Mutating a helical minibinder against a ribonuclease P p14-like protein

The target was ribonuclease P protein subunit p14-like isoform X1 from Priapulus caudatus, or possibly one domain of it. The binder was a 70-residue miniprotein.

Target sequence: MYERRVITKSEFHYMRVSLDVQNPAKALPVELTNVYFKQAVTAALTRLFGDIGGAMVAVDVLKYNEGDRSAILRVHSHNLVKLWSALTLTDRYMSRKCAFRVHQVSPYLMGLAVNSREYEHT

Starting binder sequence: GKEGEEEKEERKEKIERAIRANEEILERFEEELKEAKEDGDEEMREDLEELIENAEDFMEYLRSRLRKLS

Predicted structure:
């Protein structure tokens, strides 16, 4: 007799992501906002999938930190790879060169390092 | 319609870049899967195996779109 573990498929995945923008010392106040961040994510999806296809990938911005332009994104698990690919392809938004960096991915919100504990340096 | 040759080449290049991005994502998933197996983390292992399948399915979709752009 063996003990069965309950394995529950996660409905959502969470990504900790930041947006690097060219010449950050001269960033406009609007470029620091969560609205700008969300619009850049939406534009990335539209660019890869078109208006209709991009709109079908629902993304929630749960926590946004203006200090380092980072956020936690929530997405249905089946759309995680689509979102990640779209973010990876981003090289500009609103005529500014930019790049998304994906720091962590987890099926649990508590599984993310919401503090600066990611291994980005070195 | 009346799509120019430049627009078709732009779409092909975009898809090719998406394929490369997806390959990088697969590499990260496979590294994490190796760690989950070593740690005996069964929930993470199951999750990562499903994510890898999703990424492989998306890769096949992208390759199919690329083949249709002659």
């Amino acid at each position: 007799m063996y003990e069965r573990r309950v394995i529950t498929k996660s409905e959502f995945h969470y990504m900790r992501v930041s947006l690097d923008v060219q010449n950050p010392a001269k960033a406009l106040p609007v470029e620091l906002t969560n609205v700008y961040f969300k619009q850049a994510v939406t534009a990335a999806l539209t660019r890869l999938f078109g208006d209709i296809g991009g709109a079908m990938v629902a993304v929630d911005v749960l926590k946004y930190n203006e200090g380092d332009r980072s956020a936690i994104l929530r997405v249905h698990s089946h759309n995680l790879v689509k979102l990640w690919s779209a973010l990876t392809l981003t090289d500009r938004y609103m005529s500014r060169k930019c790049a998304f960096r994906v720091h962590q991915v987890s099926p649990y919100l508590m599984g993310l390092a919401v503090n600066s504990r990611e291994y980005e340096h070195t | 319609g009346k799509e120019g040759e430049e627009e078709k080449e732009e779409r092909k290049e975009k898809i090719e870049r998406a394929i490369r991005a997806n390959e990088e994502i697969l590499e990260r998933f496979e590294e994490e899967l190796k760690e989950a197996k070593e740690d005996g983390d069964e929930e993470m292992r199951e999750d990562l195996e499903e994510l890898i399948e999703n990424a492989e399915d998306f890769m096949e979709y992208l390759r199919s779109r690329l083949r249709k752009l002659s």

The site was mostly helical, comprising target L48, F49 and a stretch from S77 to L89, with H13 on a strand and K9, S10, P107 and Y108 in loops. The binder's first helix lay against target L80, V81, W84, T88 and L89, while its second ran from P107 and H13 to F49 and K82. All structures and changes in binding described here came from computation, not experiment. Each design was made from, and compared with, the best so far, called the parent sequence.

1. S64R was predicted to be neutral. Neither serine nor arginine at this position on the binder's second helix kept a lasting contact with the target, so the added length and charge apparently had nothing to act on. The parent sequence was retained.

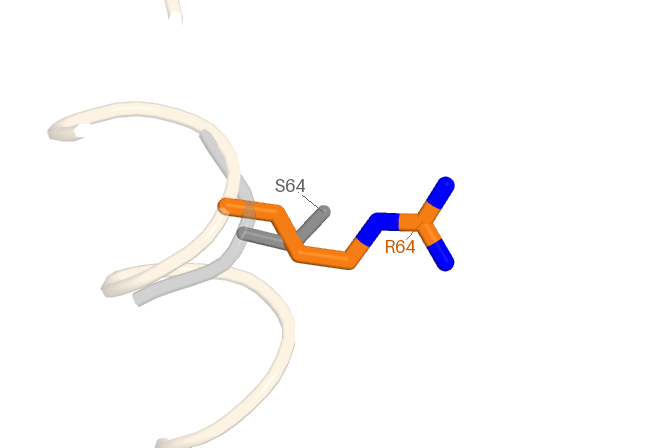
The binder's S64R mutation, with no target residue near enough to draw; close-ups show old side chains in gray, new ones in orange and target residues in blue. In every panel, a dashed line is a polar contact in that particular model; a bond that most other predictions lack is treated as absent in the text.

2. A18V/R28K underperformed in silico and was dropped. On the first helix, A18 had grazed target L48 and L89, and R28 had rested on target W84. The variant could not be placed reliably, so its contacts were unknown. Branching at position 18 may have been awkward, but the two effects could not be separated.

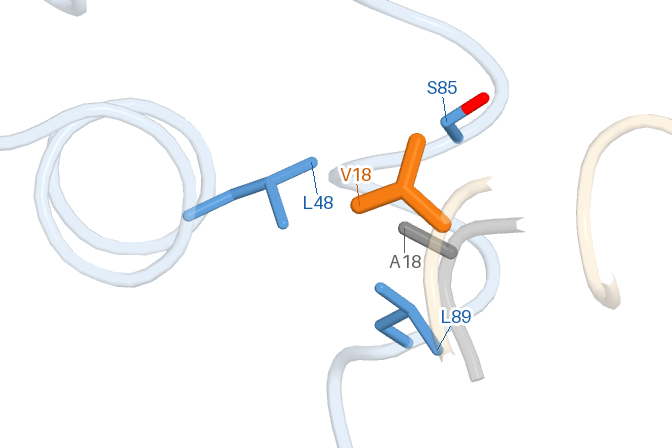
Binder mutation A18V with target L48, S85 and L89.

3. E43D/D47N/N54D was expected to be a stronger binder and became the parent sequence. Along the second helix, the shorter D43 gave up a hydrogen bond to target Y108, N47 preserved the one to target H13, and D54 stayed in marginal contact with target S77 and H78. Elsewhere, binder R28 reached target Y119, and binder R65 hydrogen-bonded to the backbone of target L48. No single mutation could be credited, but the bond to Y108 seemed dispensable.

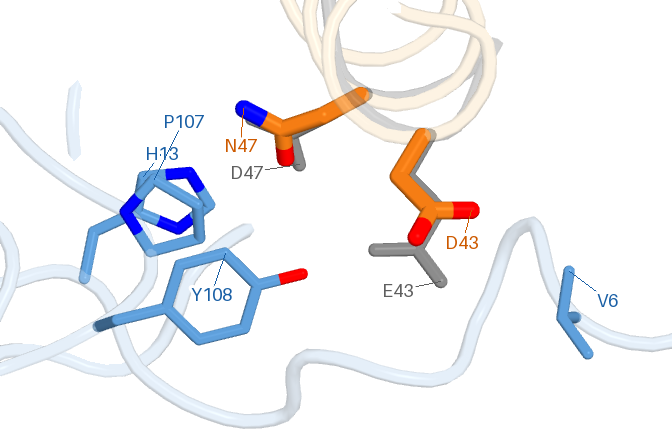
Binder mutations D47N and E43D with target V6, H13, P107 and Y108.

4. A21V was predicted to be beneficial and was carried forward. Alanine on the first helix had met only target T88, whereas valine also reached S85 and L89. Its additional methyl groups probably filled spare room and buried more nonpolar surface. Binder D54 also gained a hydrogen bond to target H78.

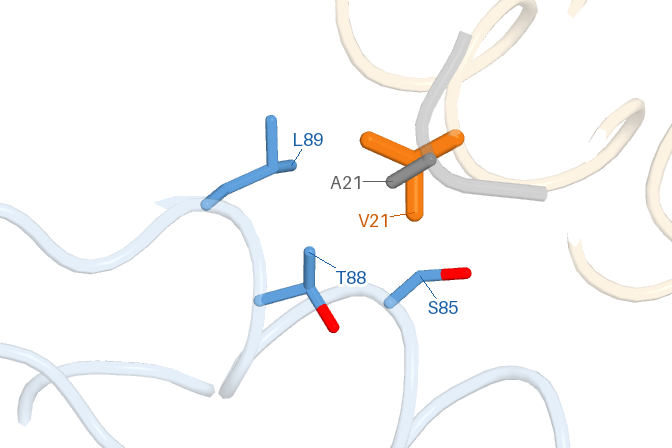
Binder mutation A21V with target S85, T88 and L89.

5. V21T/F58K was expected to be a much weaker binder and was discarded. V21 had sat against target S85, T88 and L89, and F58, on the second helix, against target F49, V81 and K82. No dependable complex emerged. Threonine resembles valine in shape but carries a hydroxyl, and lysine replaced an aromatic ring with a charge near target K82, so either could have spoiled nonpolar packing.

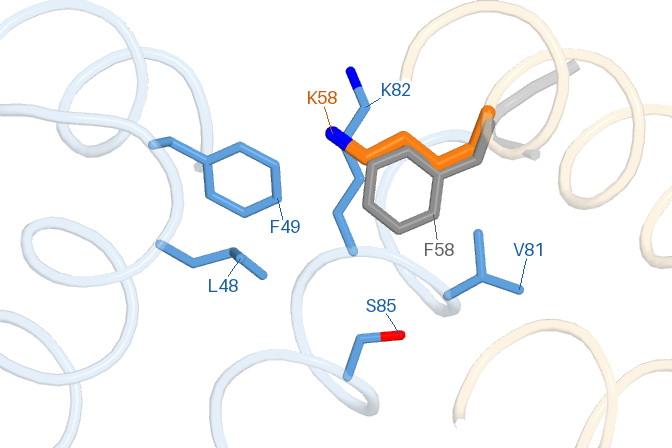
Binder mutation F58K, overlaid on the parent's pose, with target L48, F49, V81, K82 and S85.

6. A18I/I25M underperformed the parent sequence in silico and was not kept. On the first helix, I18 pressed more fully against target L48 and L89, and M25 added target V81 to the existing W84 contact. Binder M44 reached target Y108, but binder N47 traded its hydrogen bond to target H13 for one to the S10 backbone, and binder D54 lost its bond to target H78. The extra bulk may have shifted the binder at the expense of these polar contacts.

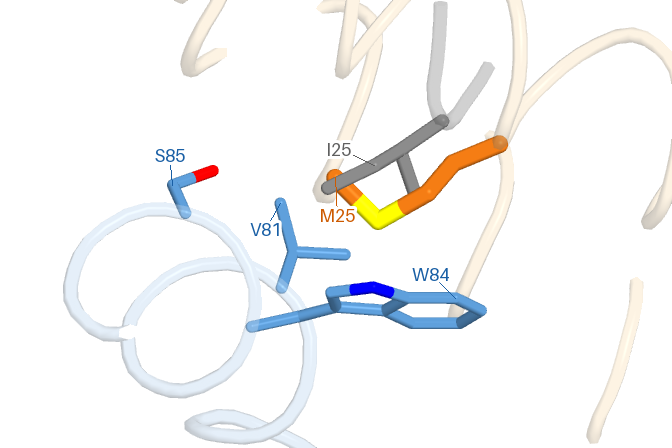
Binder mutation I25M with target V81, W84 and S85.

7. E46R/R65P was predicted to be deleterious and was set aside. R46 kept the glutamate's hydrogen bond to target T8 but brought a positive charge near target R5. Farther along the second helix, proline lost the faint contact R65 had made with target L48. Charge repulsion was a possible cause, as was helix distortion, since proline lacks a backbone amide hydrogen.

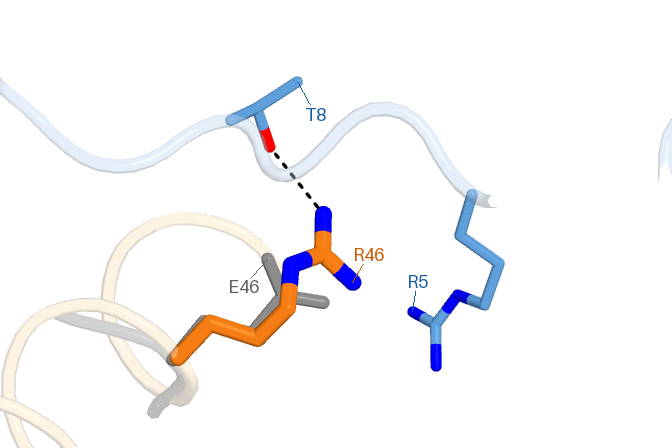
Binder mutation E46R with target R5 and T8.

8. F29Y/E32R fell far short of the parent sequence in silico and was rejected. On the first helix, F29 had nestled against target V81 and W84, and E32 had hydrogen-bonded to target Y119. The variant's position on the target was uncertain. The tyrosine hydroxyl may have been hard to bury, or the charge reversal may have disrupted the contact with Y119.

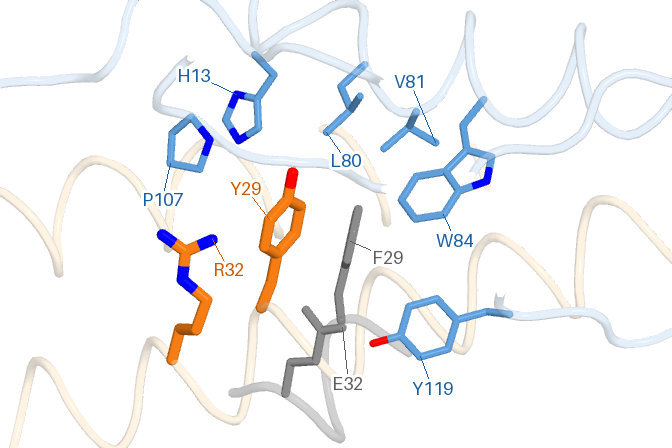
Binder mutations F29Y and E32R with target H13, L80, V81, W84, P107 and Y119.

9. A18D/V21E was predicted to be strongly deleterious and went no further. The original side chains had faced target L48, S85, T88 and L89, and no trustworthy arrangement was found for their replacements. Carboxylates are costly to strip of water, which plausibly made them a poor match for this uncharged, leucine-lined patch.

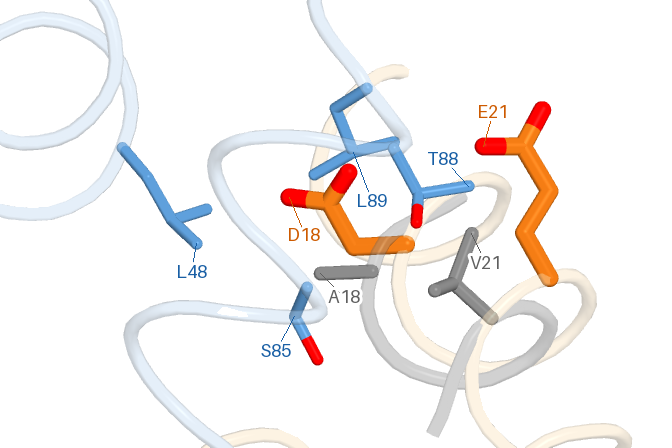
Binder mutations V21E and A18D, overlaid on the parent's pose, with target L48, S85, T88 and L89.

10. F29Y/E50R was expected to be a far weaker binder, and the parent sequence stood. The complex was again unresolved. E50, on the second helix, had formed a salt bridge with target K9, which arginine would be likely to repel. F29Y had now appeared in two heavy losses, casting suspicion on a hydroxyl beside target V81 and W84, though each time a charge reversal accompanied it.

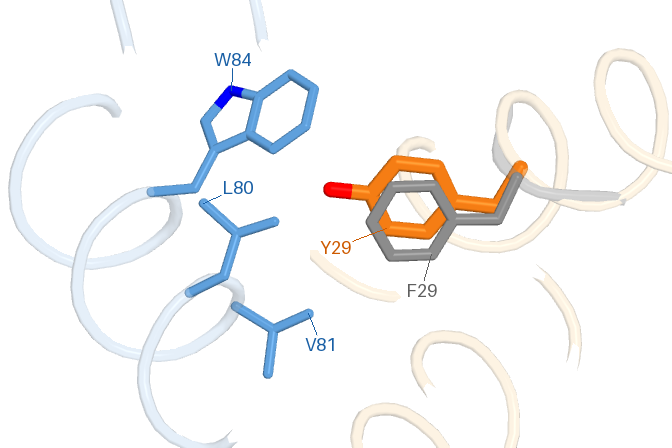
Binder mutation F29Y, overlaid on the parent's pose, with target L80, V81 and W84.

11. R28K/E50N outperformed the parent sequence in silico and replaced it. K28 still lay on target W84 but no longer met Y119, and N50 stayed against target K9 without the salt bridge. Binder F58 gained contact with target S85. These changes did not clearly explain the gain, although exposed salt bridges often contribute little. Lysine was evidently tolerated at position 28, pointing tentatively to A18V as the difficulty in design 2.

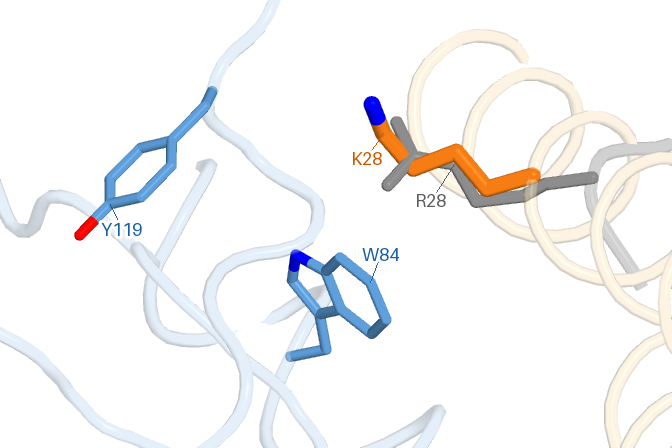
Binder mutation R28K with target W84 and Y119.

12. K28L/F58E was predicted to be severely deleterious and was abandoned. K28 had contacted target W84, and F58 had covered target F49, V81, K82 and S85. The variant had no reliable binding geometry. Both charges had now fared badly at position 58, suggesting a need for the nonpolar ring, although neither was tested alone.

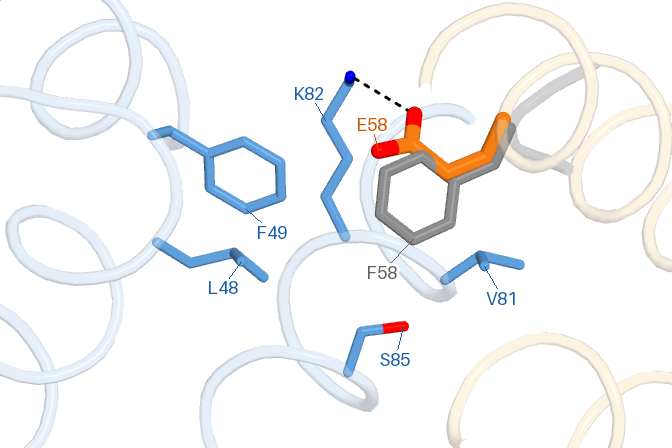
Binder mutation F58E with target L48, F49, V81, K82 and S85.

13. N47I/L51H was expected to be a weaker binder and was not adopted. On the second helix, I47 remained against target P107 but could not hydrogen-bond to target H13. H51 formed such a bond instead, keeping leucine's contacts with target H13 and L80 and adding S77. Binder K14, D54 and F58 lost contact with target R47, H78 and V81, respectively. The relocated bond apparently did not compensate for the altered fit.

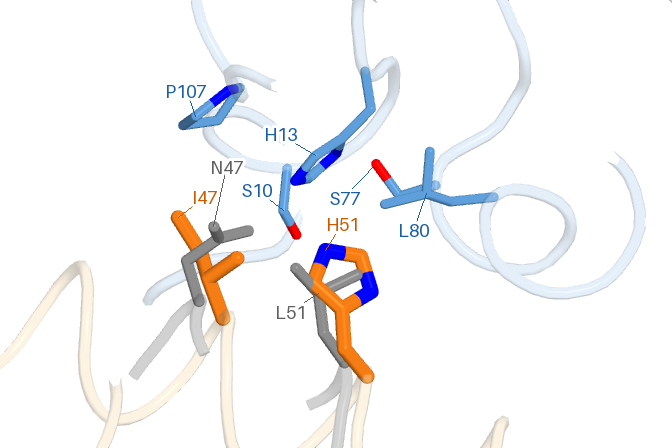
Binder mutations L51H and N47I with target S10, H13, S77, L80 and P107.

14. R17Y/L51M underperformed by a wide margin in silico and was dropped. Y17, on the first helix, added target T88 to the L89 contact, and M51 added target S77 to H13 and L80. Binder N22 gained a hydrogen bond to target S85, while binder N47 lost its bond to target H13 and binder K14 left target R47. The contacts did not readily account for so large a decline.

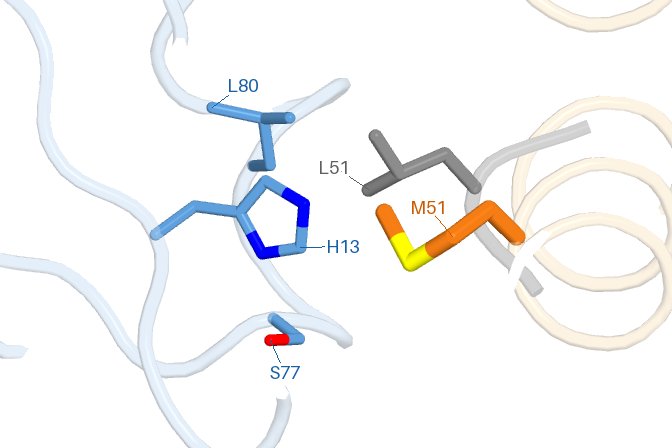
Binder mutation L51M with target H13, S77 and L80.

15. L51V was predicted to be deleterious, so leucine stayed. Where leucine had fitted against target H13 and L80, valine only brushed H13, S77 and V81. The shorter side chain probably left the space underfilled, and its branching near the backbone is also less suited to a helix.

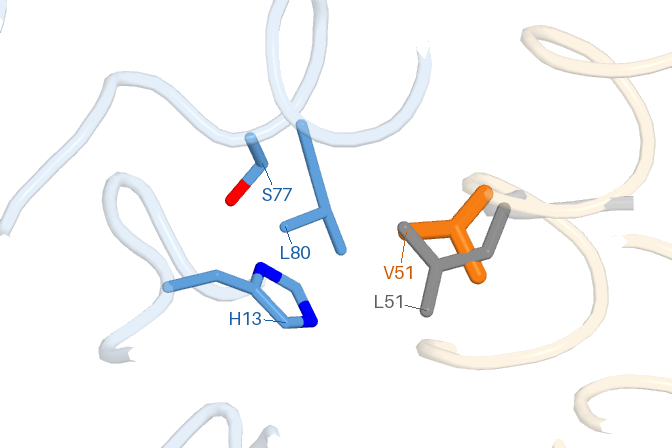
Binder mutation L51V with target H13, S77 and L80.

16. N22V/L26K was expected to be a stronger binder and became the parent sequence. On the first helix, V22 skimmed target V81 and S85 as asparagine had, and neither residue at position 26 engaged the target consistently. Binder K14, D54 and F58 lost contact with target R47, H78 and V81, respectively. The contacts left the gain unexplained, though a nonpolar group near V81 or a more polar binder surface might have helped.

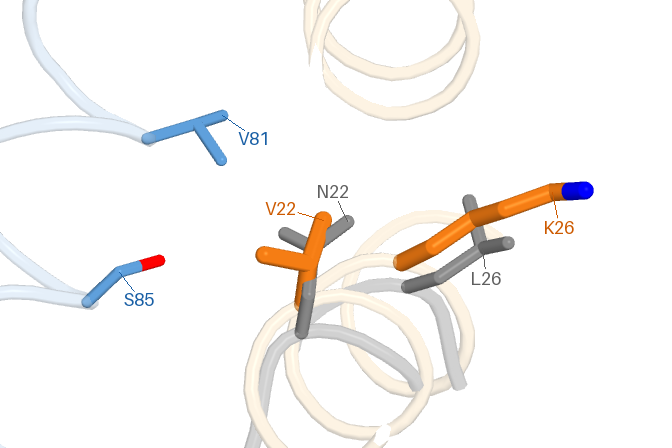
Binder mutations N22V and L26K with target V81 and S85.

17. L51F underperformed in silico and was not retained. The ring kept contact with target H13 and L80 and reached S77, but binder N47 lost its hydrogen bond to target H13, and binder A55 parted from target V81. Phenylalanine may have wedged the surfaces apart. With valine also disfavored, this position seemed to select for leucine's size and shape.

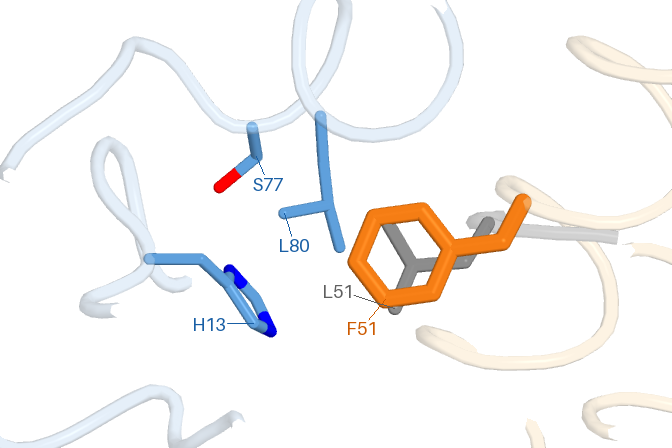
Binder mutation L51F with target H13, S77 and L80.

18. E46R/K68G was predicted to be neutral, leaving the parent sequence unchanged. E46 had no persistent target contact in this background, and arginine only grazed target V6 and T8. Position 68, at the end of the second helix, made no lasting contact with either residue in place. This hinted that proline had caused the decline in design 7, although the parent sequences differed.

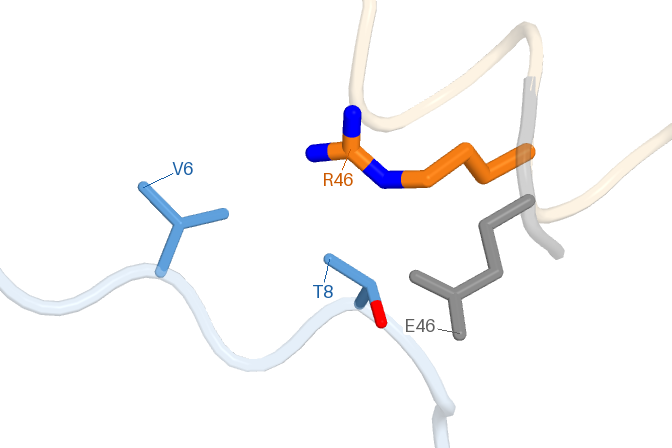
Binder mutation E46R with target V6 and T8.

The best overall was design 16, carrying A21V/N22V/L26K/R28K/E43D/D47N/E50N/N54D. It far outperformed the starting binder in silico, and its interface was modelled with confidence.

Final binder sequence: GKEGEEEKEERKEKIERAIRVVEEIKEKFEEELKEAKEDGDEDMRENLENLIEDAEDFMEYLRSRLRKLS

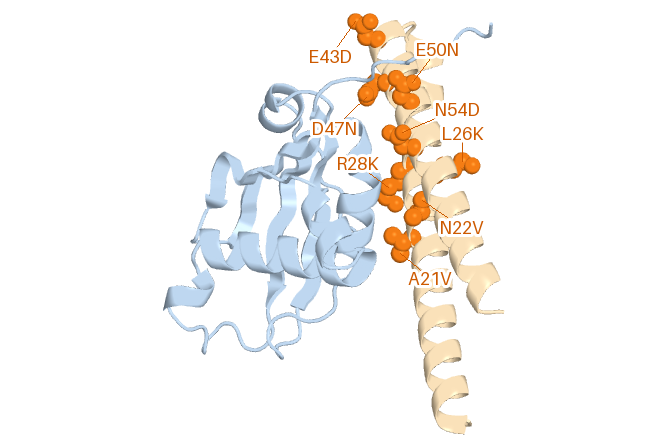
The final complex, with the target in pale blue, the binder in pale orange and side chains that differ from the start as orange spheres.

The predictions favored a closely fitted, largely nonpolar interface. On the binder's first helix, they favored valine at 21 against target S85, T88 and L89, the only gain traced to a single mutation. Binder I25 and F29, with the long chain of K28, covered target W84, while R17 lay on target L89. On the second helix, they favored leucine at 51 against target H13 and L80, and phenylalanine at 58 against target F49 and K82. Binder M44 on target P107, A55 on target V81 and an N47 hydrogen bond to target H13 completed the interface, while the initial polar links to target Y108 and K9 appeared expendable.

The predictions argued most directly against making binder position 51 smaller or bulkier. On the less certain evidence of combined mutations, they also disfavored polar or charged groups at 21 and 58, tyrosine at 29, anything larger than alanine at 18, arginine at 50 and proline within the second helix. Additional contacts often accompanied weaker predicted binding, so this surface appeared to reward a matching shape more than added bulk.